Designing a minibinder against FliS

The binder covered a mostly helical surface of FliS, a flagellar protein from the Bacteroidota/Chlorobiota group, where hydrophobic and aromatic side chains lie among charged ones. All structures and binding effects described here were computed, and none has been tested by experiment.

Target sequence: MYALRQQSADSDVAVMPSPVQTAATNRYRKEDSINLTPVQVIGRLYDVAILAIKKDDQDLARRAINELISALNFEYQEVSLGLFRLYDYCKTCLREGKKDEALNVLTELRGAWAEAFKL

Starting binder, 92 residues: MTAEEILDKLAKAKSSEEFKKLKKQISEAEYEEIAKYVKKKASSKKFPKYYKEVVTIFAKLIKKLAKEEDLDDEDVARIKIFIALINRRIKQ

Co-folded model of the target and the binder:
Amino acid sequence: MYALRQQSADSDVAVMPSPVQTAATNRYRKEDSINLTPVQVIGRLYDVAILAIKKDDQDLARRAINELISALNFEYQEVSLGLFRLYDYCKTCLREGKKDEALNVLTELRGAWAEAFKL
Amino acid sequence: MTAEEILDKLAKAKSSEEFKKLKKQISEAEYEEIAKYVKKKASSKKFPKYYKEVVTIFAKLIKKLAKEEDLDDEDVARIKIFIALINRRIKQ
């Protein structure tokens, strides 16, 4: 994660009490997907990967999938391994030119995310 | 409830609290039936080959879920995704 160009609000207490990390994340505008909850961040990553594949932007697609992989918590191993396997499969599909297959898997994952977390 | 109905309810739980409540209401025998159900669906010739390994991992998860008592909200979130994904896939 890039520091978003501004100093970290969480650690900038030298001047006066700075906004906490939650307030810093709330500074990001909705139009730029800046004001996202953790749940929305994962959904955004799926959307970025899907759009990148449709535009044949392989580098962006792989970066978005790698971010999904880095967000995995391996404390509950079976879930993380299942998701990792699917994400890694998507990267393999992209390397082999099977973009429709990668799209199918990512679209299913995006749908599952939306179903699990819709308010 | 049938294995299919239980899986649907778990996939559609709207919160971590609802998921944990449902999980506690499901018996160990019912979790075994869910594992059998998904494996049976995955043995179909029309089931995608690349998903069969994922289903094997899922079946292990379901059996461990029967005995797991201390799930934090992040674990629940990822388990719900996995359940929803498998549930949707086996219905195709």

The binder met the target mainly through its fourth and fifth helices. Each mutant was made from the running best and compared with it. Residues belong to the binder unless identified as the target's.

1. With A77R and R78L, both in helix 5, predicted binding was stronger. Position 77 stayed against target F117, while position 78 exchanged a hydrogen bond to the backbone of target A71 for packing on target W113. Leucine plausibly suited this aromatic neighbor better than a charged side chain did, although neither mutation was tested alone. The pair was carried forward.

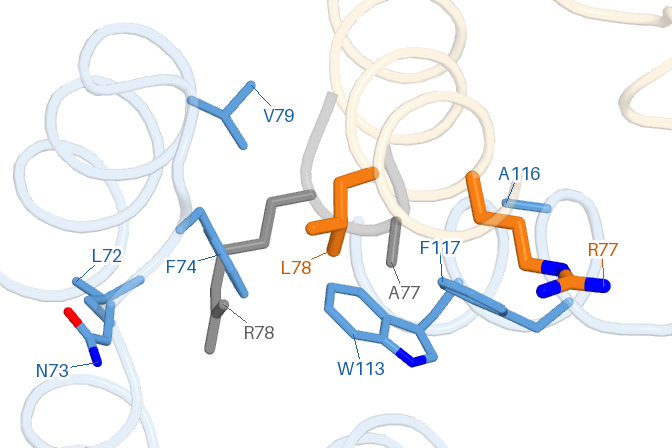
R78L and A77R near target W113 and F117, with old side chains in gray, new ones in orange and target residues in blue. The close-ups each come from a single predicted structure, whose polar contacts are dashed; the text follows the consensus of the predictions, so the two can differ.

2. The mutant carrying L61H and K80H ranked far lower and was discarded. L61, in helix 4, had packed on target Y76 and E78, whereas K80 had only grazed target A116. A polar ring may have been a poor substitute for leucine, but the mutant could not be placed reliably on the target.

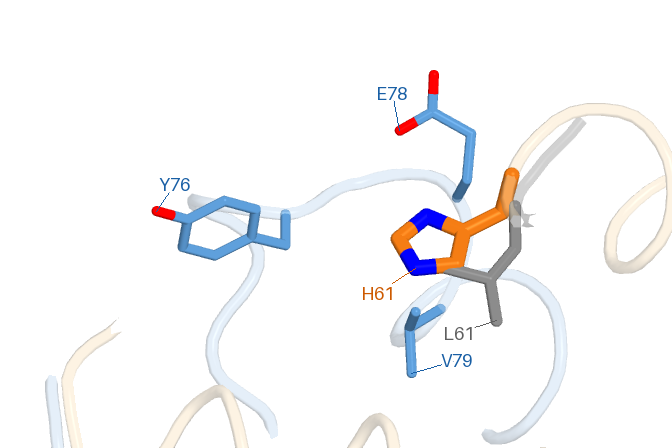
L61H beside target Y76, E78 and V79.

3. E74M and I81V together made predicted binding much stronger. In helix 5, M74 reached target F117, where glutamate had made no lasting contact, and L78 also gained that ring. The smaller V81 kept isoleucine's partners, target A112, W113, A116 and F117, and may have let the helix settle more comfortably. This mutant became the running best.

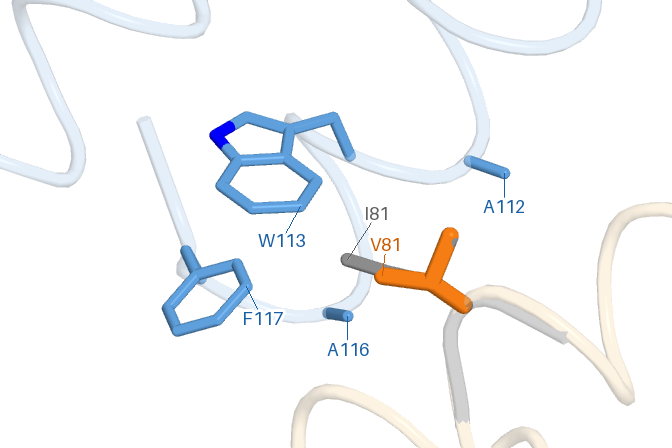
I81V among target A112, W113, A116 and F117.

4. Combining Y51L, D70S, R77Y and Q92K left predicted binding much weaker. L51 kept little of tyrosine's packing on target L86, and positions 51 and 92 both lost hydrogen bonds to target E108. Y77 still lay on target F117 but lacked arginine's bond to the target A116 backbone. Loop position 70 made no stable contact either way. The lost hydrogen bonds may have contributed, and the set was dropped.

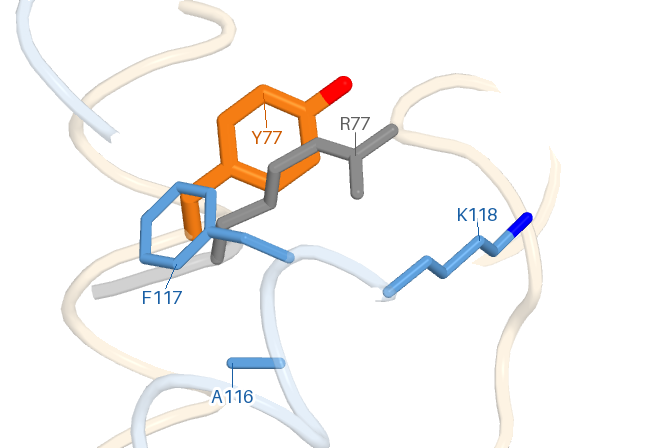
R77Y next to target A116, F117 and K118.

5. K64E, R77A, V81I and R88F produced a mutant that ranked far lower and was not kept. K64 had formed a salt bridge with target E78, so glutamate there might have been repelled. R77 and R88 had hydrogen-bonded to the backbone of target A116 and G111, respectively, which their new side chains could not do. No dependable model of the complex emerged to test these explanations.

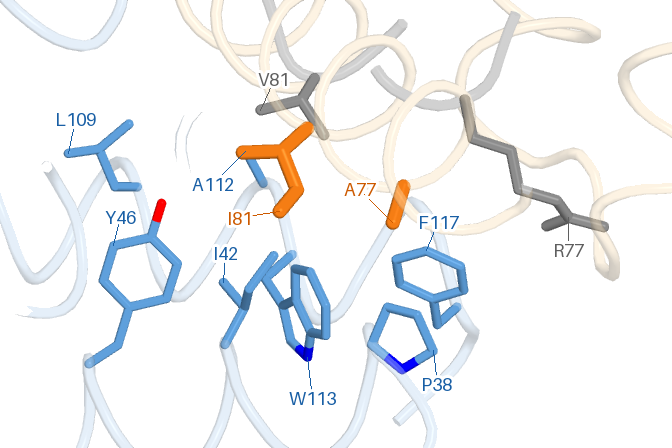
V81I and R77A near target L109, A112, W113 and F117.

6. The single mutation D75E ranked higher and was retained. Both acids packed on target Y76 from helix 5, and glutamate's extra methylene may have improved the fit. Elsewhere, V54 gained target R85 while Y51 lost its hydrogen bond to target E108, so the contacts offered no simple explanation.

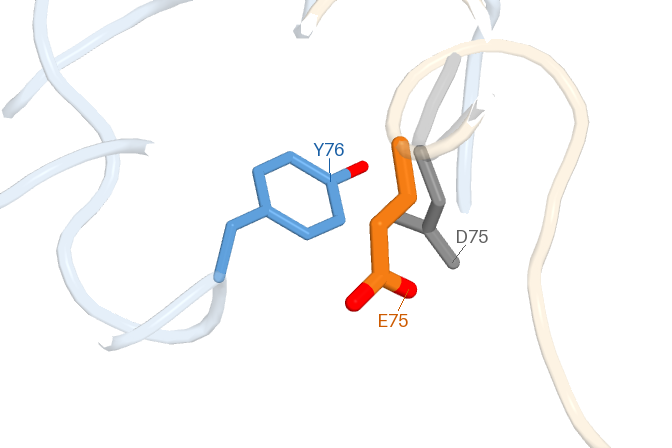
D75E beside target Y76, with the old binder laid onto the new pose.

7. Predicted binding was stronger with F47L and K80R, and both were adopted. Loop position 47 had no consistent contact before or after. Lysine 80 had scarcely reached target A116, but arginine packed against it and hydrogen-bonded to its backbone. The longer reach of the guanidinium group was a likely benefit, though an indirect effect of L47 remained possible.

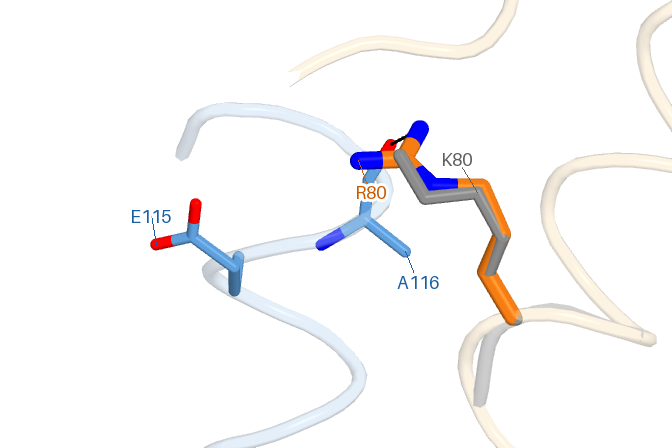
K80R near target E115 and A116.

8. Reverting an earlier mutation with M74E left predicted binding about the same. Glutamate kept methionine's contact with target Y76 but lost target F117. That contact therefore seemed dispensable here, hinting that I81V had mattered more in mutant 3. The running best kept M74.

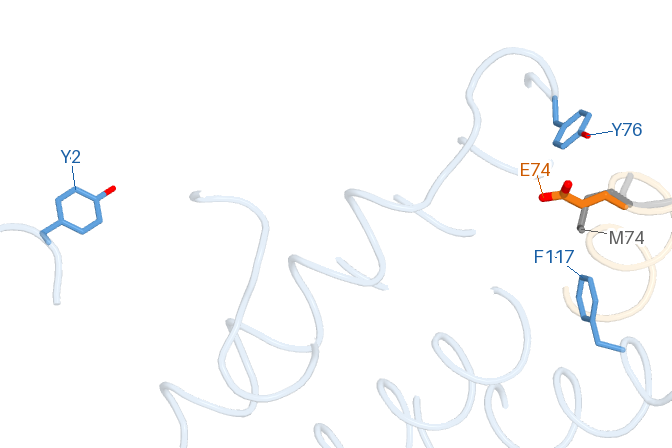
M74E with target Y2, Y76 and F117.

9. The D72S and E75A mutant ranked lower and was set aside. Loop residue D72 had packed on and hydrogen-bonded to target Y76, whereas serine bonded to target E75 instead. Alanine at binder position 75 no longer reached target Y76. Other residues moved onto that ring, but apparently did not make up for the original arrangement.

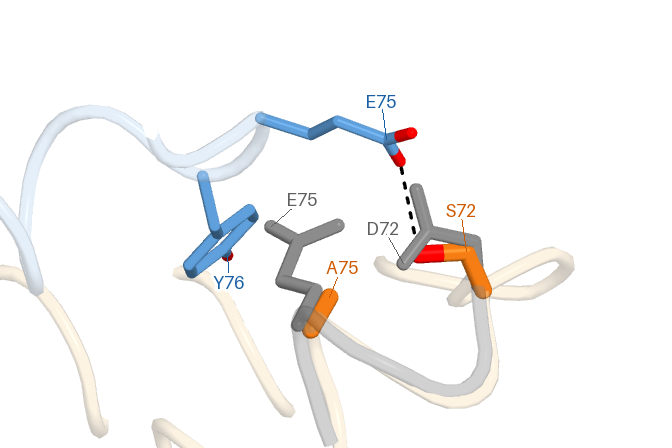
D72S and E75A on the binder, facing target E75 and Y76.

10. Introducing the aromatic pair M74W and E75F gave weaker predicted binding. W74 left target Y76, kept target F117 and reached target P19, V20 and V39. F75 added target V79 to its contact with target Y76. Meanwhile, R80 lost its bond to the target A116 backbone, suggesting that the bulky rings gained contact at the expense of fit. Neither was kept.

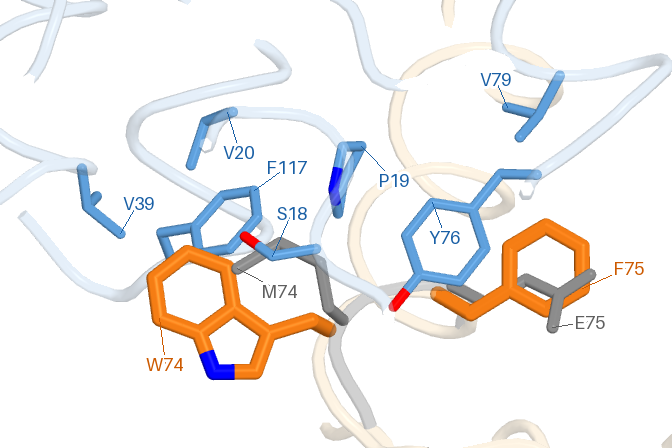
M74W and E75F among target P19, V20, V39, Y76, V79 and F117.

11. Y50L, in helix 4, made no appreciable difference to the ranking. Leucine packed on target Y89 as tyrosine had, so an aliphatic side chain seemed sufficient for that contact. Y50 stayed in the running best.

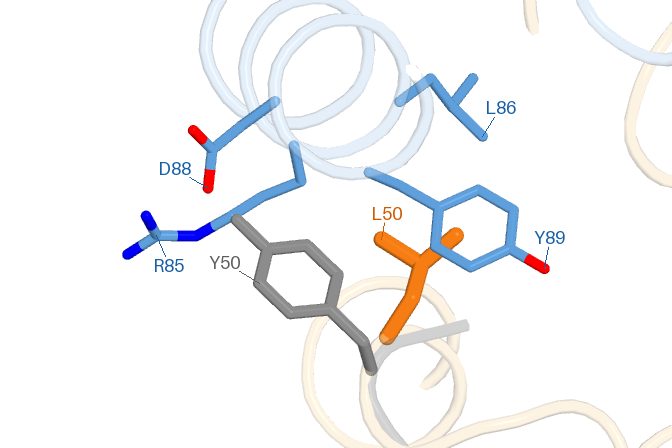
Y50L near target R85, L86 and Y89.

12. At the neighboring position, Y51K also ranked about level with the running best. Tyrosine had packed on target L86 and Y89, while lysine found no stable partner. Either that packing contributed little or a new salt bridge between R89 and target E108 offset its loss. The mutation was not adopted.

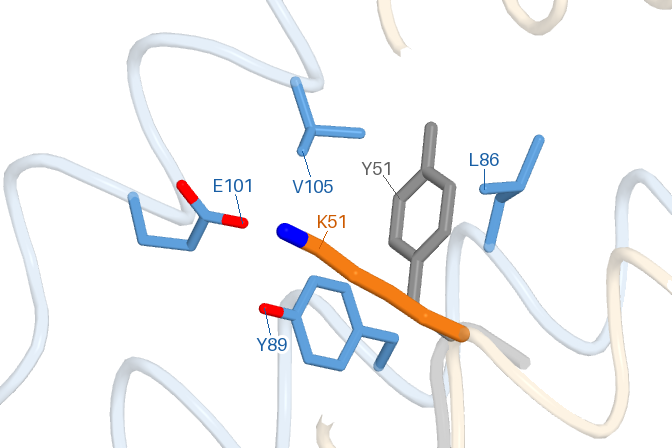
Y51K near target L86, Y89 and V105.

13. With K14E and F82N, predicted binding became much weaker, and both were rejected. Loop residue K14 had only brushed target E115 and K118, and glutamate lost even that. F82, in helix 5, had packed on target V79, G82 and L86, a surface that asparagine hardly filled. Losing a large hydrophobic side chain from this nonpolar patch was the likelier cause.

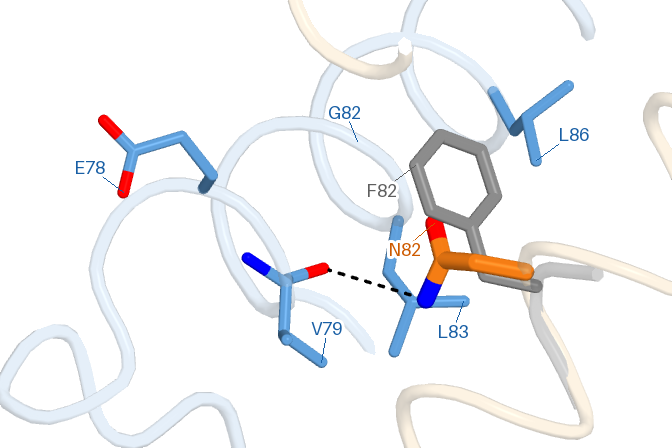
F82N facing target V79, G82, L83 and L86.

14. A mutant combining V54A, I57V, K64E and L78F ranked far lower and was abandoned. The first two mutations shortened side chains that had lain along the target helix bearing G82, R85 and L86. K64E again reversed a charge beside target E78, and L78F enlarged a residue nestled among target Y76, V79, W113 and F117. The pose was too uncertain to show whether lost packing, repulsion or crowding was responsible.

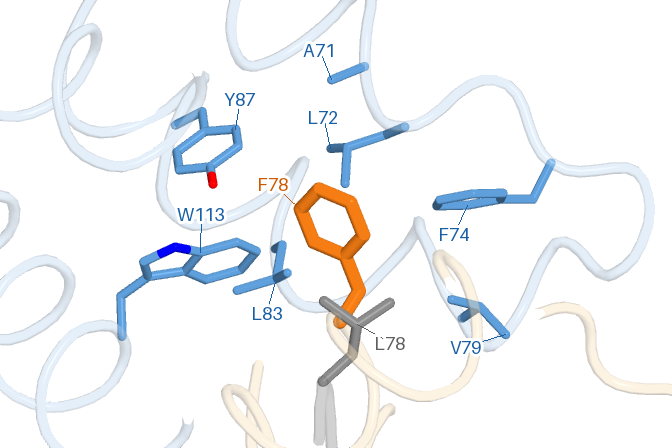
L78F near target V79, L83 and W113.

15. R77Y and R88Q made predicted binding much weaker and were not carried forward. As in mutant 4, Y77 kept target F117 but lost the bond to the target A116 backbone. Neutral Q88 could not maintain arginine's salt bridge with target E108, although R89 formed one. The recurring loss suggested a role for R77, but its replacement was never tested alone.

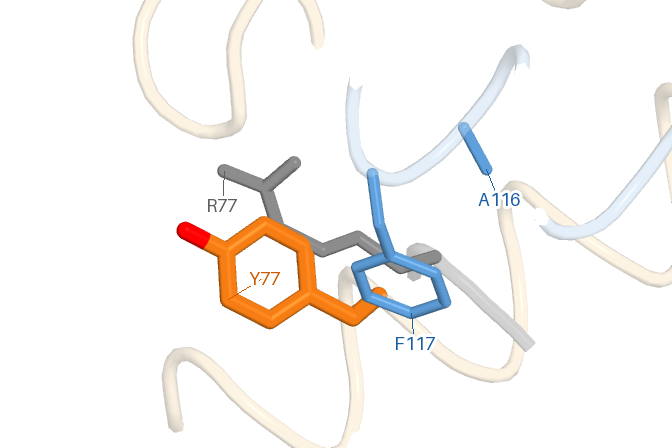
R77Y beside target A116 and F117.

16. The combination of E53I, I57T, A84I and R88K ranked higher and became the running best. I53 traded a salt bridge with target R85 for packing on target R85, L86 and Y89. I84 spread across target A112, E115 and A116, where alanine had made only slight contact. T57 retained just target G82, and K88 lost the salt bridge with target E108. Y50 gained a hydrogen bond to that glutamate, and K60 replaced K64 in pairing with target E78. The added hydrophobic packing may have outweighed the losses.

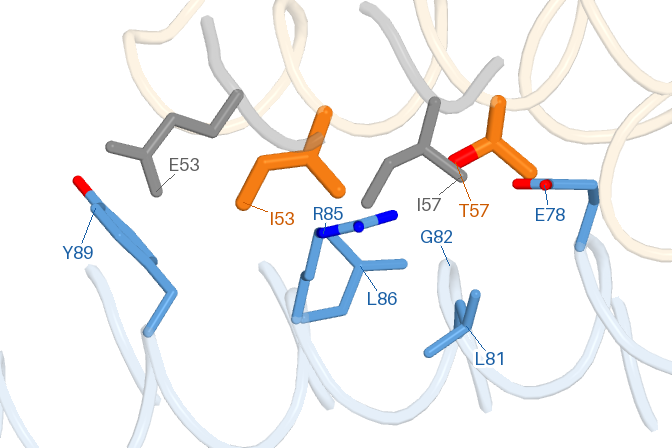
I57T and E53I along target E78, L81, G82, R85, L86 and Y89.

17. Y50K, Y51W, L61A and M74E together gave weaker predicted binding. K50 kept target Y89 but lost target L86, V105 and the bond to target E108. A61 lost target V79, and E74 only skimmed target Y76 and F117. W51 gained target L86 and Y89, but the binder shifted and I53 lost those same partners, so the tryptophan seemed to replace packing rather than add it. The running best was unchanged.

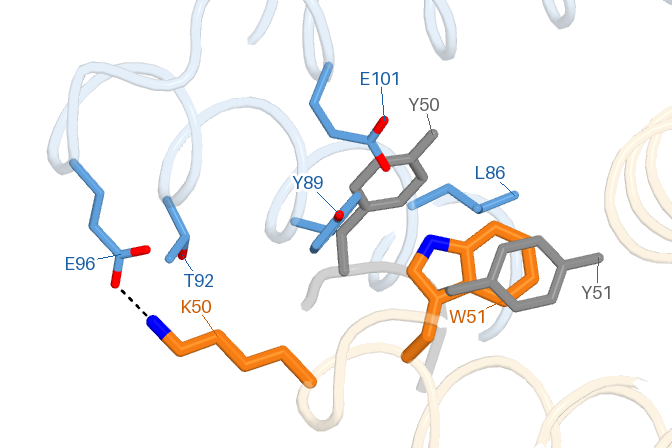
Y50K and Y51W near target L86, Y89 and T92, with the old binder laid onto the new pose.

18. With T57H and V81Q, the mutant ranked far lower and was discarded. H57 added a hydrogen bond to target E78 and packing on target L81. Q81 stayed on target A112 and W113 while bonding to target Y46 and the backbone of target L109. However, the binder moved, and Y50 lost target L86, V105 and E108. The new bonds probably did not repay that displacement or the cost of burying a polar amide.

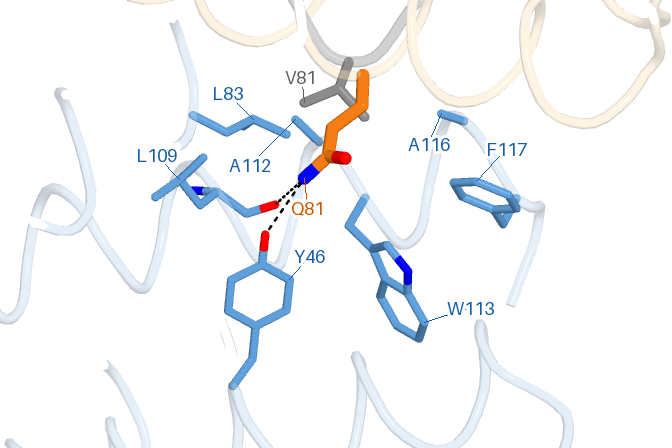
V81Q among target Y46, L109, A112 and W113.

Mutant 16 was the best design overall. It ranked far higher than the start and had a confidently modeled interface. It carried F47L, E53I, I57T, E74M, D75E, A77R, R78L, K80R, I81V, A84I and R88K.

Final binder: MTAEEILDKLAKAKSSEEFKKLKKQISEAEYEEIAKYVKKKASSKKLPKYYKIVVTTFAKLIKKLAKEEDLDDMEVRLIRVFIILINKRIKQ

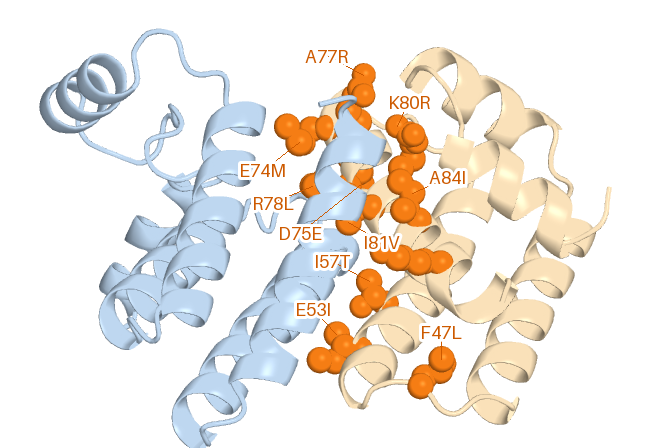
The final complex, with the target in pale blue, the binder in pale orange and side chains that differ from the start as orange spheres.

The predictions favored a hydrophobic center on helix 5: leucine at 78 and a compact valine at 81 against target W113, phenylalanine at 82 over target V79, G82 and L86, and isoleucine at 84 on target A112 and A116. Helix 4 extended this surface with I53 and V54 on target L86 and L61 on target V79. Most of these preferences were inferred from combined mutations.

Around that center, the predictions favored arginines at 77 and 80 bonding to the target A116 backbone, D72 and E75 against target Y76, and a lysine near target E78. Positions 50, 51 and 74 each tolerated a single substitution in the backgrounds tested. The combinations to avoid were those that put polar residues at 61, 81 or 82, removed R77, placed an acid at 64, or set bulky aromatics at 74 and 75. Extra contacts were no guarantee of stronger predicted binding when they disturbed existing ones.